Q: What is the starting design, and how does it sit?

A: It is a nanobody modelled against a bacterial pyridoxamine 5'-phosphate oxidase N-terminal domain-containing protein.

Target: MNDATRLLGEQQYVELTTFRRNGTPVATPVWIAPDGDDLLIVTVDDTGKTKRLAHTARVELRPCDMRGRVDTDAPRYAARARVERGEAAVARVKKAVGAKYGWWYRALTLFEPVLDRLPGRKVRAAIIVTDVELLES

Starting nanobody: EVQLVESGGGLVQAGGSLRLSCVASGIEDPMEFMAWYRQPPGNERDWVATISYSVTKYADSVKGRFTVSRDNAKNTLYLQMNSLEPEDTATYYCWDPFPPIWGQGTLVTVSS

The two are predicted to dock like this:
Amino acid sequence: MNDATRLLGEQQYVELTTFRRNGTPVATPVWIAPDGDDLLIVTVDDTGKTKRLAHTARVELRPCDMRGRVDTDAPRYAARARVERGEAAVARVKKAVGAKYGWWYRALTLFEPVLDRLPGRKVRAAIIVTDVELLES
Amino acid sequence: EVQLVESGGGLVQAGGSLRLSCVASGIEDPMEFMAWYRQPPGNERDWVATISYSVTKYADSVKGRFTVSRDNAKNTLYLQMNSLEPEDTATYYCWDPFPPIWGQGTLVTVSS
């Protein structure tokens, strides 16, 4: 695990930027957790960020606060990301996120078993972040 | 950028009612899951109510008095609070798990 990956994995909240086909950045706060050499993000599948990752693996990341605010001097990281689906991928990311965020994550999952059975209900997926590199400001 | 902004707090007499709002801005996808928490003075944040789609759940201390609802067209979460008691005094926060952010809160003070 390189230093950039380690430092980013230690952040409480991170702004994940994904890109539209025309290059337009779209940023949203996420929880992020290390697992081996990877950084993992739990997400809802079939959303803007998973659709954008189907077109390009390029992402950028910056630390943010619990309200989603990014300091103007916050470090910026370039990386690659892919979406992994299925029961094993979801279990992996839930374990890593649950280990890092504890009871906050359990509060999130209080209703998941019921919600996962509803028609039209979107399922969880894992975003796997690799090749993290600090960008010069 | 994604933000949650609570409003509707204030001072109210015991037995009174208030309606809190939480407006989400900067969101790209409809929120599936939203919750209300409250933090009494000098205490930790406590769960109050959750809504996901049409499924709602409440903390025992507020059942029958509080109703959570939402308006997806306005990206707004509501908390209707009736029969307020001094123990309901707290800063009320809305929370969204995706993205996992908090609002700044709105203060509710219930006087005897």
């Amino acid at each position: 695990m390189n230093d950039a990956t380690r430092l980013l994995g230690e952040q409480q909240y991170v702004e994940l930027t994904t890109f539209r086909r025309n290059g337009t950045p779209v940023a949203t706060p996420v929880w992020i957790a290390p697992d081996g050499d990877d950084l993992l993000i739990v997400t809802v599948d079939d959303t803007g960020k998973t659709k954008r990752l189907a077109h390009t693996a390029r992402v950028e990341l910056r630390p943010c606060d619990m309200r989603g605010r990014v300091d103007t001097d916050a470090p910026r990281y370039a990386a690659r990301a892919r979406v992994e689906r299925g029961e094993a991928a979801v279990a992996r990311v839930k374990k890593a996120v649950g280990a890092k965020y504890g009871w906050w994550y359990r509060a999130l999952t209080l209703f998941e078993p019921v919600l996962d059975r509803l028609p039209g209900r979107k399922v969880r997926a894992a975003i796997i972040v690799t090749d993290v590199e600090l960008l010069e400001s | 950028e994604v933000q949650l902004v609570e409003s509707g707090g204030g001072l109210v007499q015991a037995g009174g009612s208030l309606r809190l709002s939480c407006v989400a801005s900067g969101i790209e996808d409809p929120m599936e899951f939203m919750a209300w928490y409250r933090q009494p003075p000098g205490n930790e944040r406590d769960w109050v109510a959750t809504i996901s789609y049409s499924v709602t759940k409440y903390a025992d201390s507020v059942k029958g008095r509080f109703t959570v609802s939402r308006d997806n067209a306005k990206n707004t979460l509501y908390l209707q609070m009736n029969s307020l008691e001094p123990e309901d005094t707290a800063t009320y926060y809305c929370w969204d798990p995706f993205p996992p952010i908090w609002g700044q809160g709105t203060l509710v003070t219930v006087s005897s």

Numbering runs sequentially along each chain, without an antibody scheme. All structures and outcomes here are computed predictions, not laboratory measurements.

The binder's CDR3 loop lies across the target's P29 to W31 and V42 to V44. CDR1 offers acidic side chains to target arginines, while CDR2 rests against target F111, L115 and L118. Framework W102 makes a backbone hydrogen bond with target M66.

Q: Round 1 tries E28->R, E32->D and F98->V. What happens?

A: It ranks far lower, with no reliable pose. In the parent sequence, CDR1's E28 pairs with target R52, and E32 with target R121 and R124. CDR3's F98 covers target V42 to V44. Charge reversal and shorter side chains could each hurt.

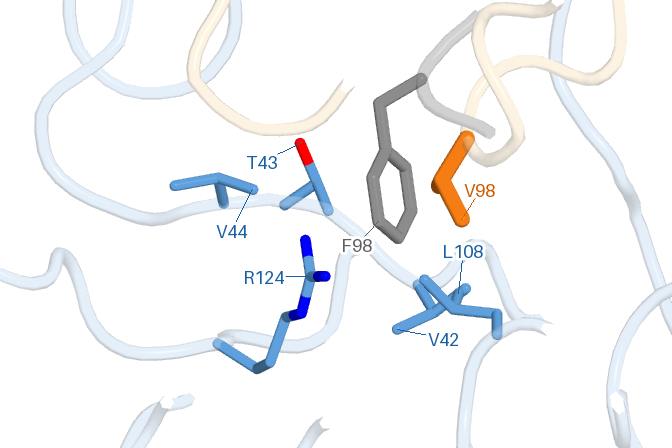
F98->V near target V42, V44 and R124, with the old side chain gray, the new orange and target residues blue. Each close-up shows one of several predicted models, with close polar atoms joined by dashes; the text follows the consensus of the predictions, so the two can differ.

Q: What about T50->F, P100->L and I101->K in round 2?

A: This ranks far lower and cannot be placed confidently. CDR2's T50 touches target F111, while CDR3's P100 meets target P29 to W31 and I101 meets target R67. Lysine beside that arginine may be repelled.

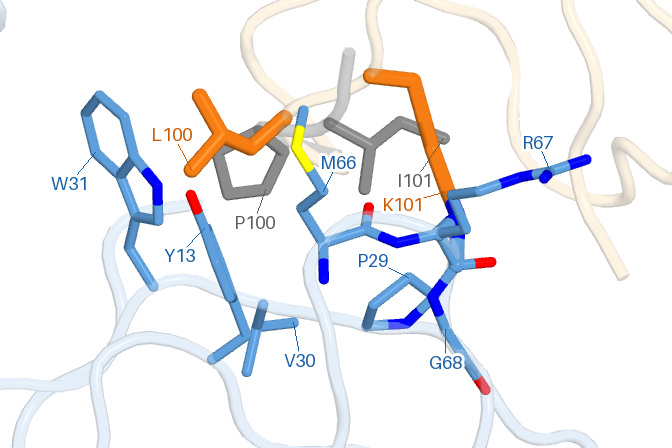
P100->L and I101->K near target P29, W31 and R67.

Q: And round 3, with E28->T, Y53->Q and P97->N?

A: The variant ranks far lower, its pose uncertain. Threonine cannot keep the salt bridge to target R52. Polar side chains also replace CDR2's Y53, against target L118, and CDR3's P97, against target L108, probably suiting those leucines poorly.

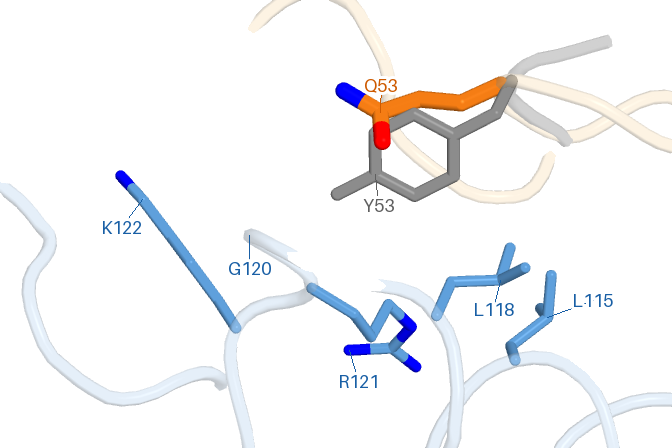
Y53->Q laid onto the parent's pose, near target L118 and R121.

Q: Round 4 pairs Y53->F with P100->A. How does it fare?

A: It ranks far lower, without a dependable pose. Position 53 loses only a hydroxyl, so I suspect the proline, whose ring stiffens CDR3 against target P29 to W31. Neither mutation is isolated, though.

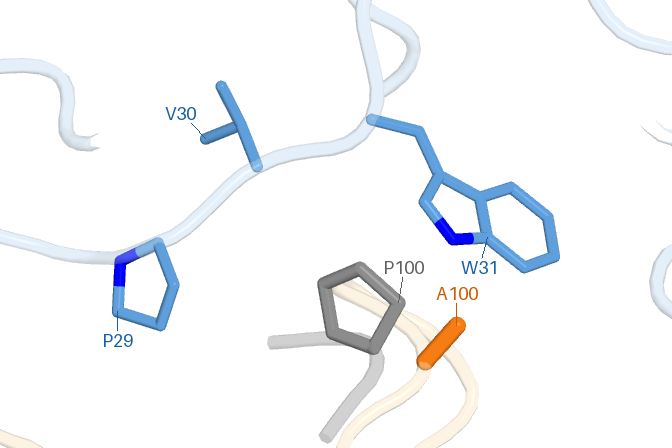
P100->A near target P29, V30 and W31.

Q: Where do D29->Y, S52->R and Y53->L leave round 5?

A: It ranks far lower, and no clear pose emerges. CDR1's D29 normally touches target T47 and hydrogen-bonds to the target's G48 backbone, where tyrosine may be too bulky. In CDR2, arginine puts charge where S52 meets target L115.

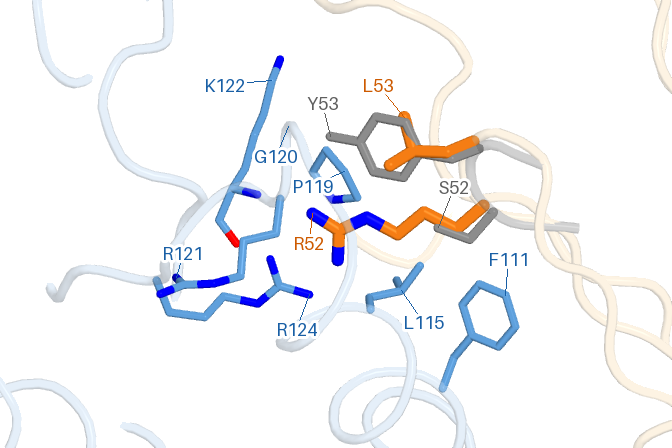
S52->R and Y53->L near target L115 and R121.

Q: How about Y53->H and W95->L in round 6?

A: This ranks lower, with an unresolved pose. CDR3's W95 spans target W31 and L108, a surface leucine probably covers less well. Histidine also offers target L118 a smaller, more polar ring.

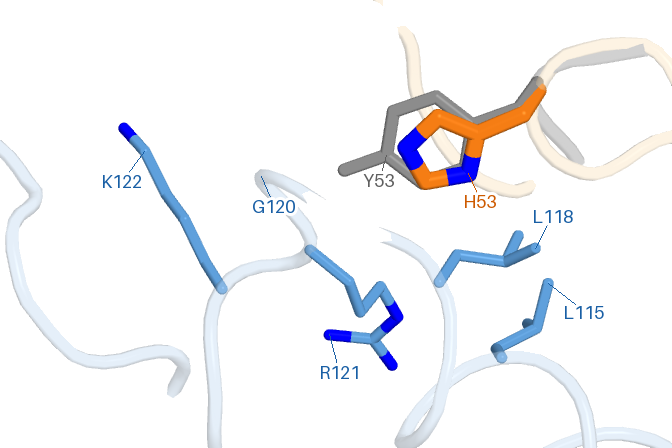
Y53->H laid onto the parent's pose, near target L118 and R121.

Q: What do E28->A and D29->S do in round 7?

A: The design ranks far lower and has no trustworthy pose. Two CDR1 negative charges disappear near target K49 and R52, suggesting that this basic patch favors acidic partners.

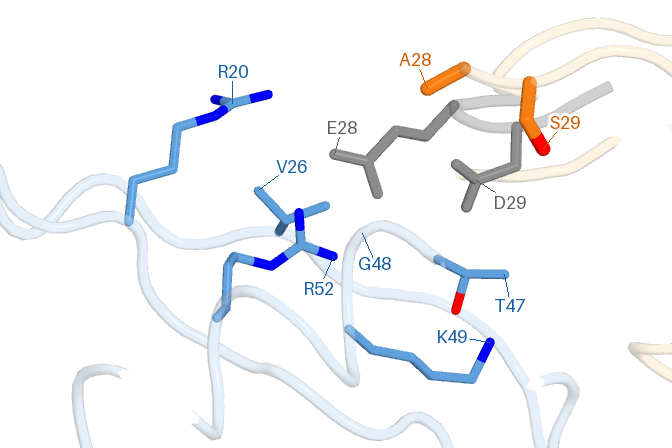
E28->A and D29->S laid onto the parent's pose, near target T47, K49 and R52.

Q: Round 8 brings E32->L, P97->Y and F98->L. What is the outcome?

A: It ranks higher and becomes the parent sequence. Where proline touched target L108, Y97 lies against target W31 and Y105, hydrogen-bonding to W31 through the backbone and to Y105 and E112. L98 makes a narrower contact, with target W31 and V42. L32 gives up the salt bridges and only grazes the target, while binder D29 gains one with target K49. Tyrosine plausibly drives the gain, but the three mutations come together.

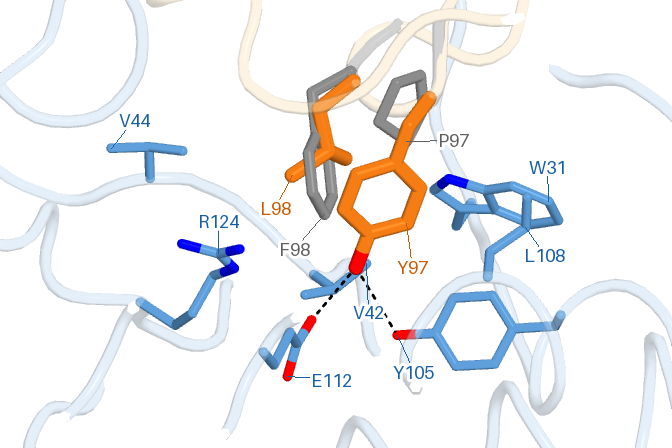
F98->L and P97->Y near target W31, V42, Y105 and E112.

Q: What follows from F33->D and Y97->T in round 9?

A: This ranks far lower. In CDR1, D33 trades packing on target L108 for salt bridges with target R121 and R124. T97 touches target L108 but loses tyrosine's contacts. The new charge pairs apparently cannot replace the two rings.

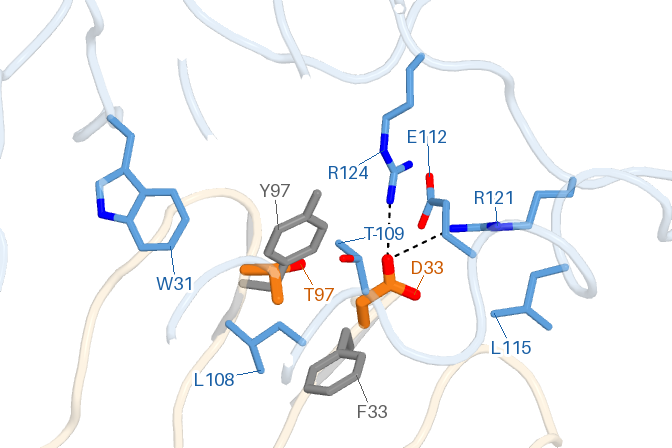
Y97->T and F33->D near target W31, L108, R121 and R124.

Q: And S52->P with L98->V in round 10?

A: The pair ranks far lower, with no convincing pose. S52 only brushes target L115, but proline could distort CDR2. Valine may be too short to take leucine's place against target W31 and V42.

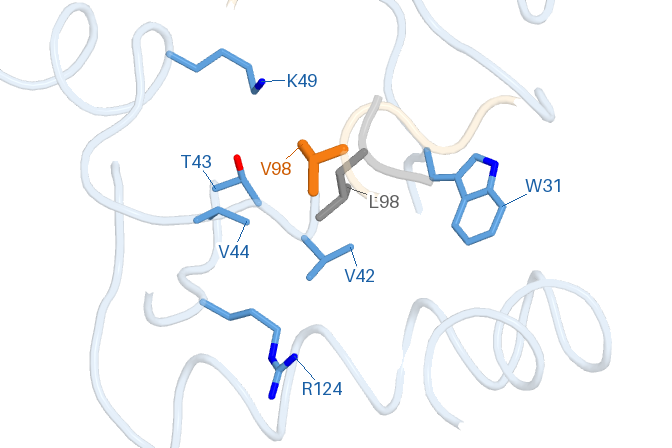
L98->V near target W31 and V42.

Q: Round 11 tries F33->L and I101->L. How does that compare?

A: It ranks higher, so both mutations enter the parent sequence. Position 33 moves from target L108 to F111 and L115, where leucine may fit the helix better. L101 touches target R67 just as isoleucine does, so contacts reveal little about its share. Binder L32 settles on target V44, V55 reaches target V114, and Y97 hydrogen-bonds to target R124.

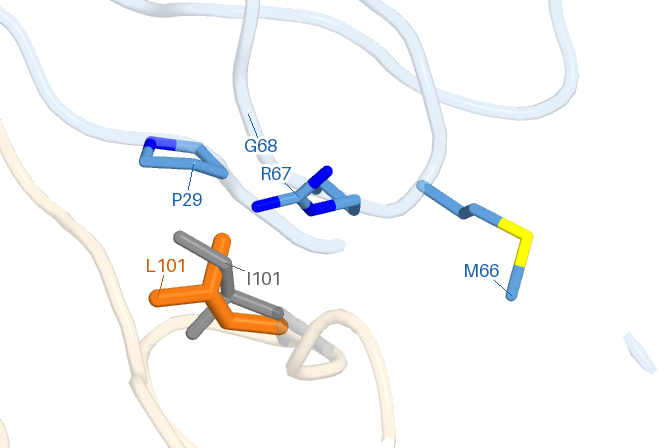
I101->L near target M66 and R67.

Q: What of S52->N, Y97->R and L98->F in round 12?

A: The combination ranks lower. N52 packs against target L115, and F98 keeps target T43 and V44. R97 forms a salt bridge with target E112 but loses tyrosine's hydrogen bonds, while binder D29 loses its bonds to target T47 and K49. The losses seem to outweigh the gains.

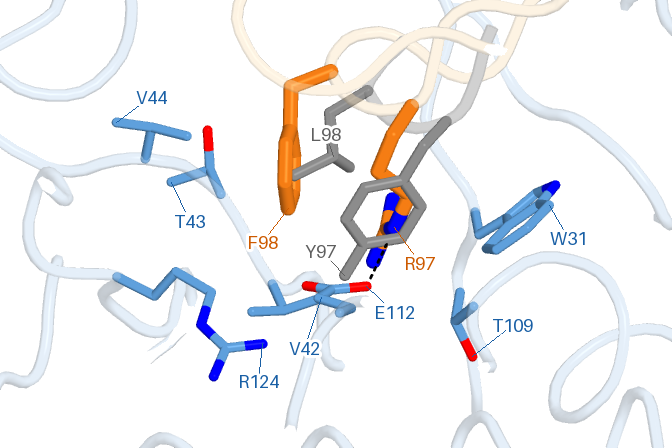
Y97->R and L98->F near target W31, V44 and E112.

Q: How does round 13 go, with E28->D, P30->N and Y97->W?

A: It ranks far lower, and the pose shifts. D28 pairs with target K49 and R52, but CDR1's N30 loses proline's contact with target K122. W97 touches target L115 and R124 without tyrosine's hydrogen bonds, so a larger ring appears to be no substitute.

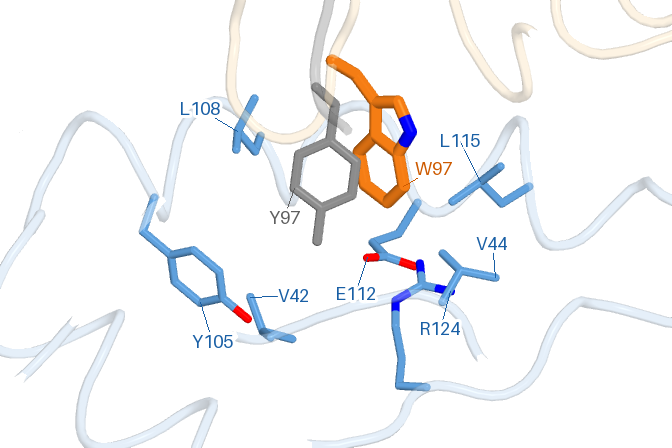
Y97->W near target Y105, L115 and R124.

Q: Round 14 combines L33->V, K57->L and L98->Y. What results?

A: This ranks far lower. V33 keeps leucine's partners, but CDR2's L57 leaves target F111 and scarcely reaches V114. Y98 loses target V44, and its bulk may displace neighboring Y97, which loses its packing on target W31 and its bond to Y105.

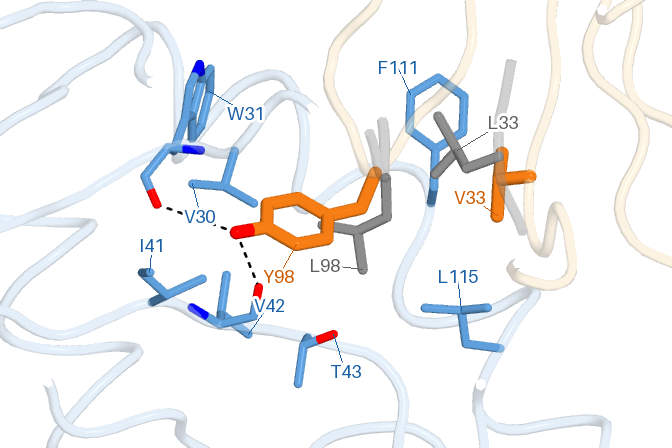
L98->Y and L33->V near target V42, T43, F111 and L115.

Q: What about S52->M and Y97->H in round 15?

A: The variant ranks lower. M52 turns a glancing contact into packing on target F111, V114 and L115, although binder L33 loses L115. H97 keeps target W31 but not Y105 or R124, probably because it lacks tyrosine's reach.

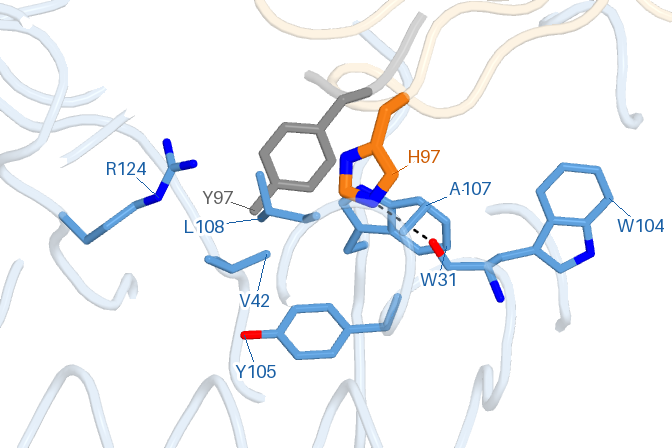
Y97->H near target W31, Y105 and R124.

Q: And E28->Y, Y97->K and P99->L in round 16?

A: It ranks far lower, and the pose is uncertain. The mutations remove the acid facing target R52, the ring against target W31 and Y105, and a CDR3 proline resting on target P29. Any could be responsible.

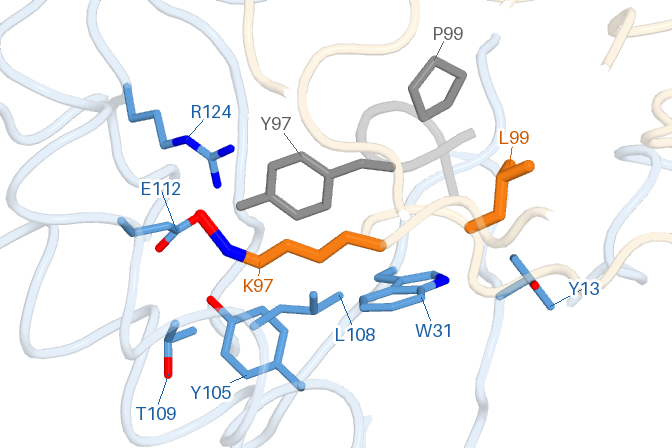
Y97->K and P99->L near target Y13, W31 and Y105.

Q: How do D29->Y and P100->F fare in round 17?

A: They rank far lower, without a reliable pose. Tyrosine cannot keep the salt bridge to target K49, and phenylalanine may crowd target P29 to W31, where proline fits compactly.

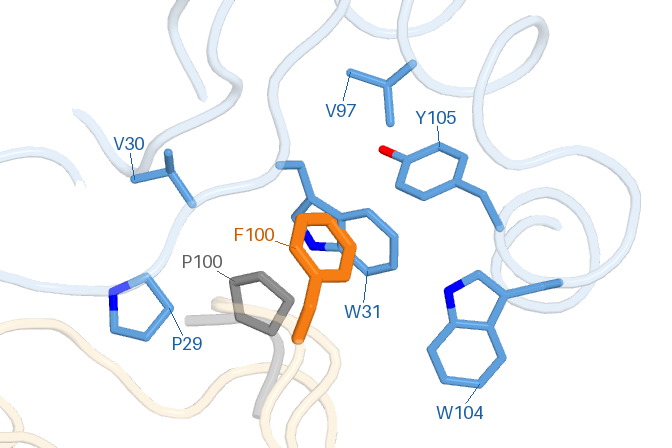
P100->F laid onto the parent's pose, near target P29, V30 and W31.

Q: Which design is best overall?

A: The round 11 design, carrying E32->L, F33->L, P97->Y, F98->L and I101->L. It ranks far higher than the start, though its predicted interface is only moderately confident.

Final nanobody: EVQLVESGGGLVQAGGSLRLSCVASGIEDPMLLMAWYRQPPGNERDWVATISYSVTKYADSVKGRFTVSRDNAKNTLYLQMNSLEPEDTATYYCWDYLPPLWGQGTLVTVSS

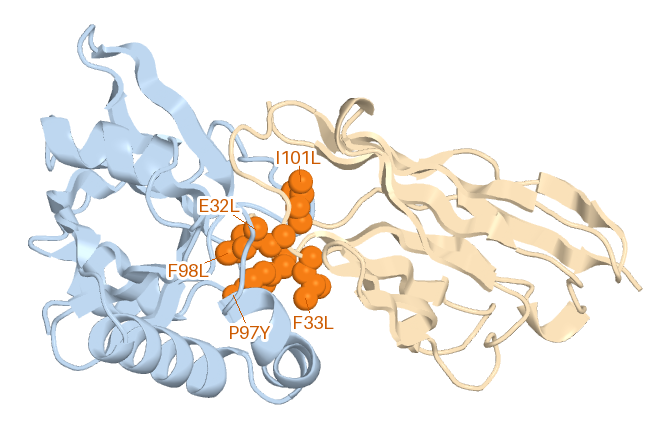
The final complex, with the target pale blue, the binder pale orange and side chains that differ from the start as orange spheres.

Q: What does this target want from a binder?

A: The predictions favor a largely hydrophobic interface with an acidic edge. Binder Y97 combines a ring against target W31 and Y105 with a hydroxyl for hydrogen bonding. Leucines at binder positions 32, 33 and 98 cover target V42 to V44 and the helix bearing F111 and L115. Binder W95, P99 and P100 line the target's P29 to W31, while E28 and D29 meet target R52 and K49.

The predictions disfavor removing those acids, replacing Y53, Y97 or P100, shrinking position 98 to valine, or trading hydrophobic packing for salt bridges. Every round changes several residues, so each single-position preference remains an inference.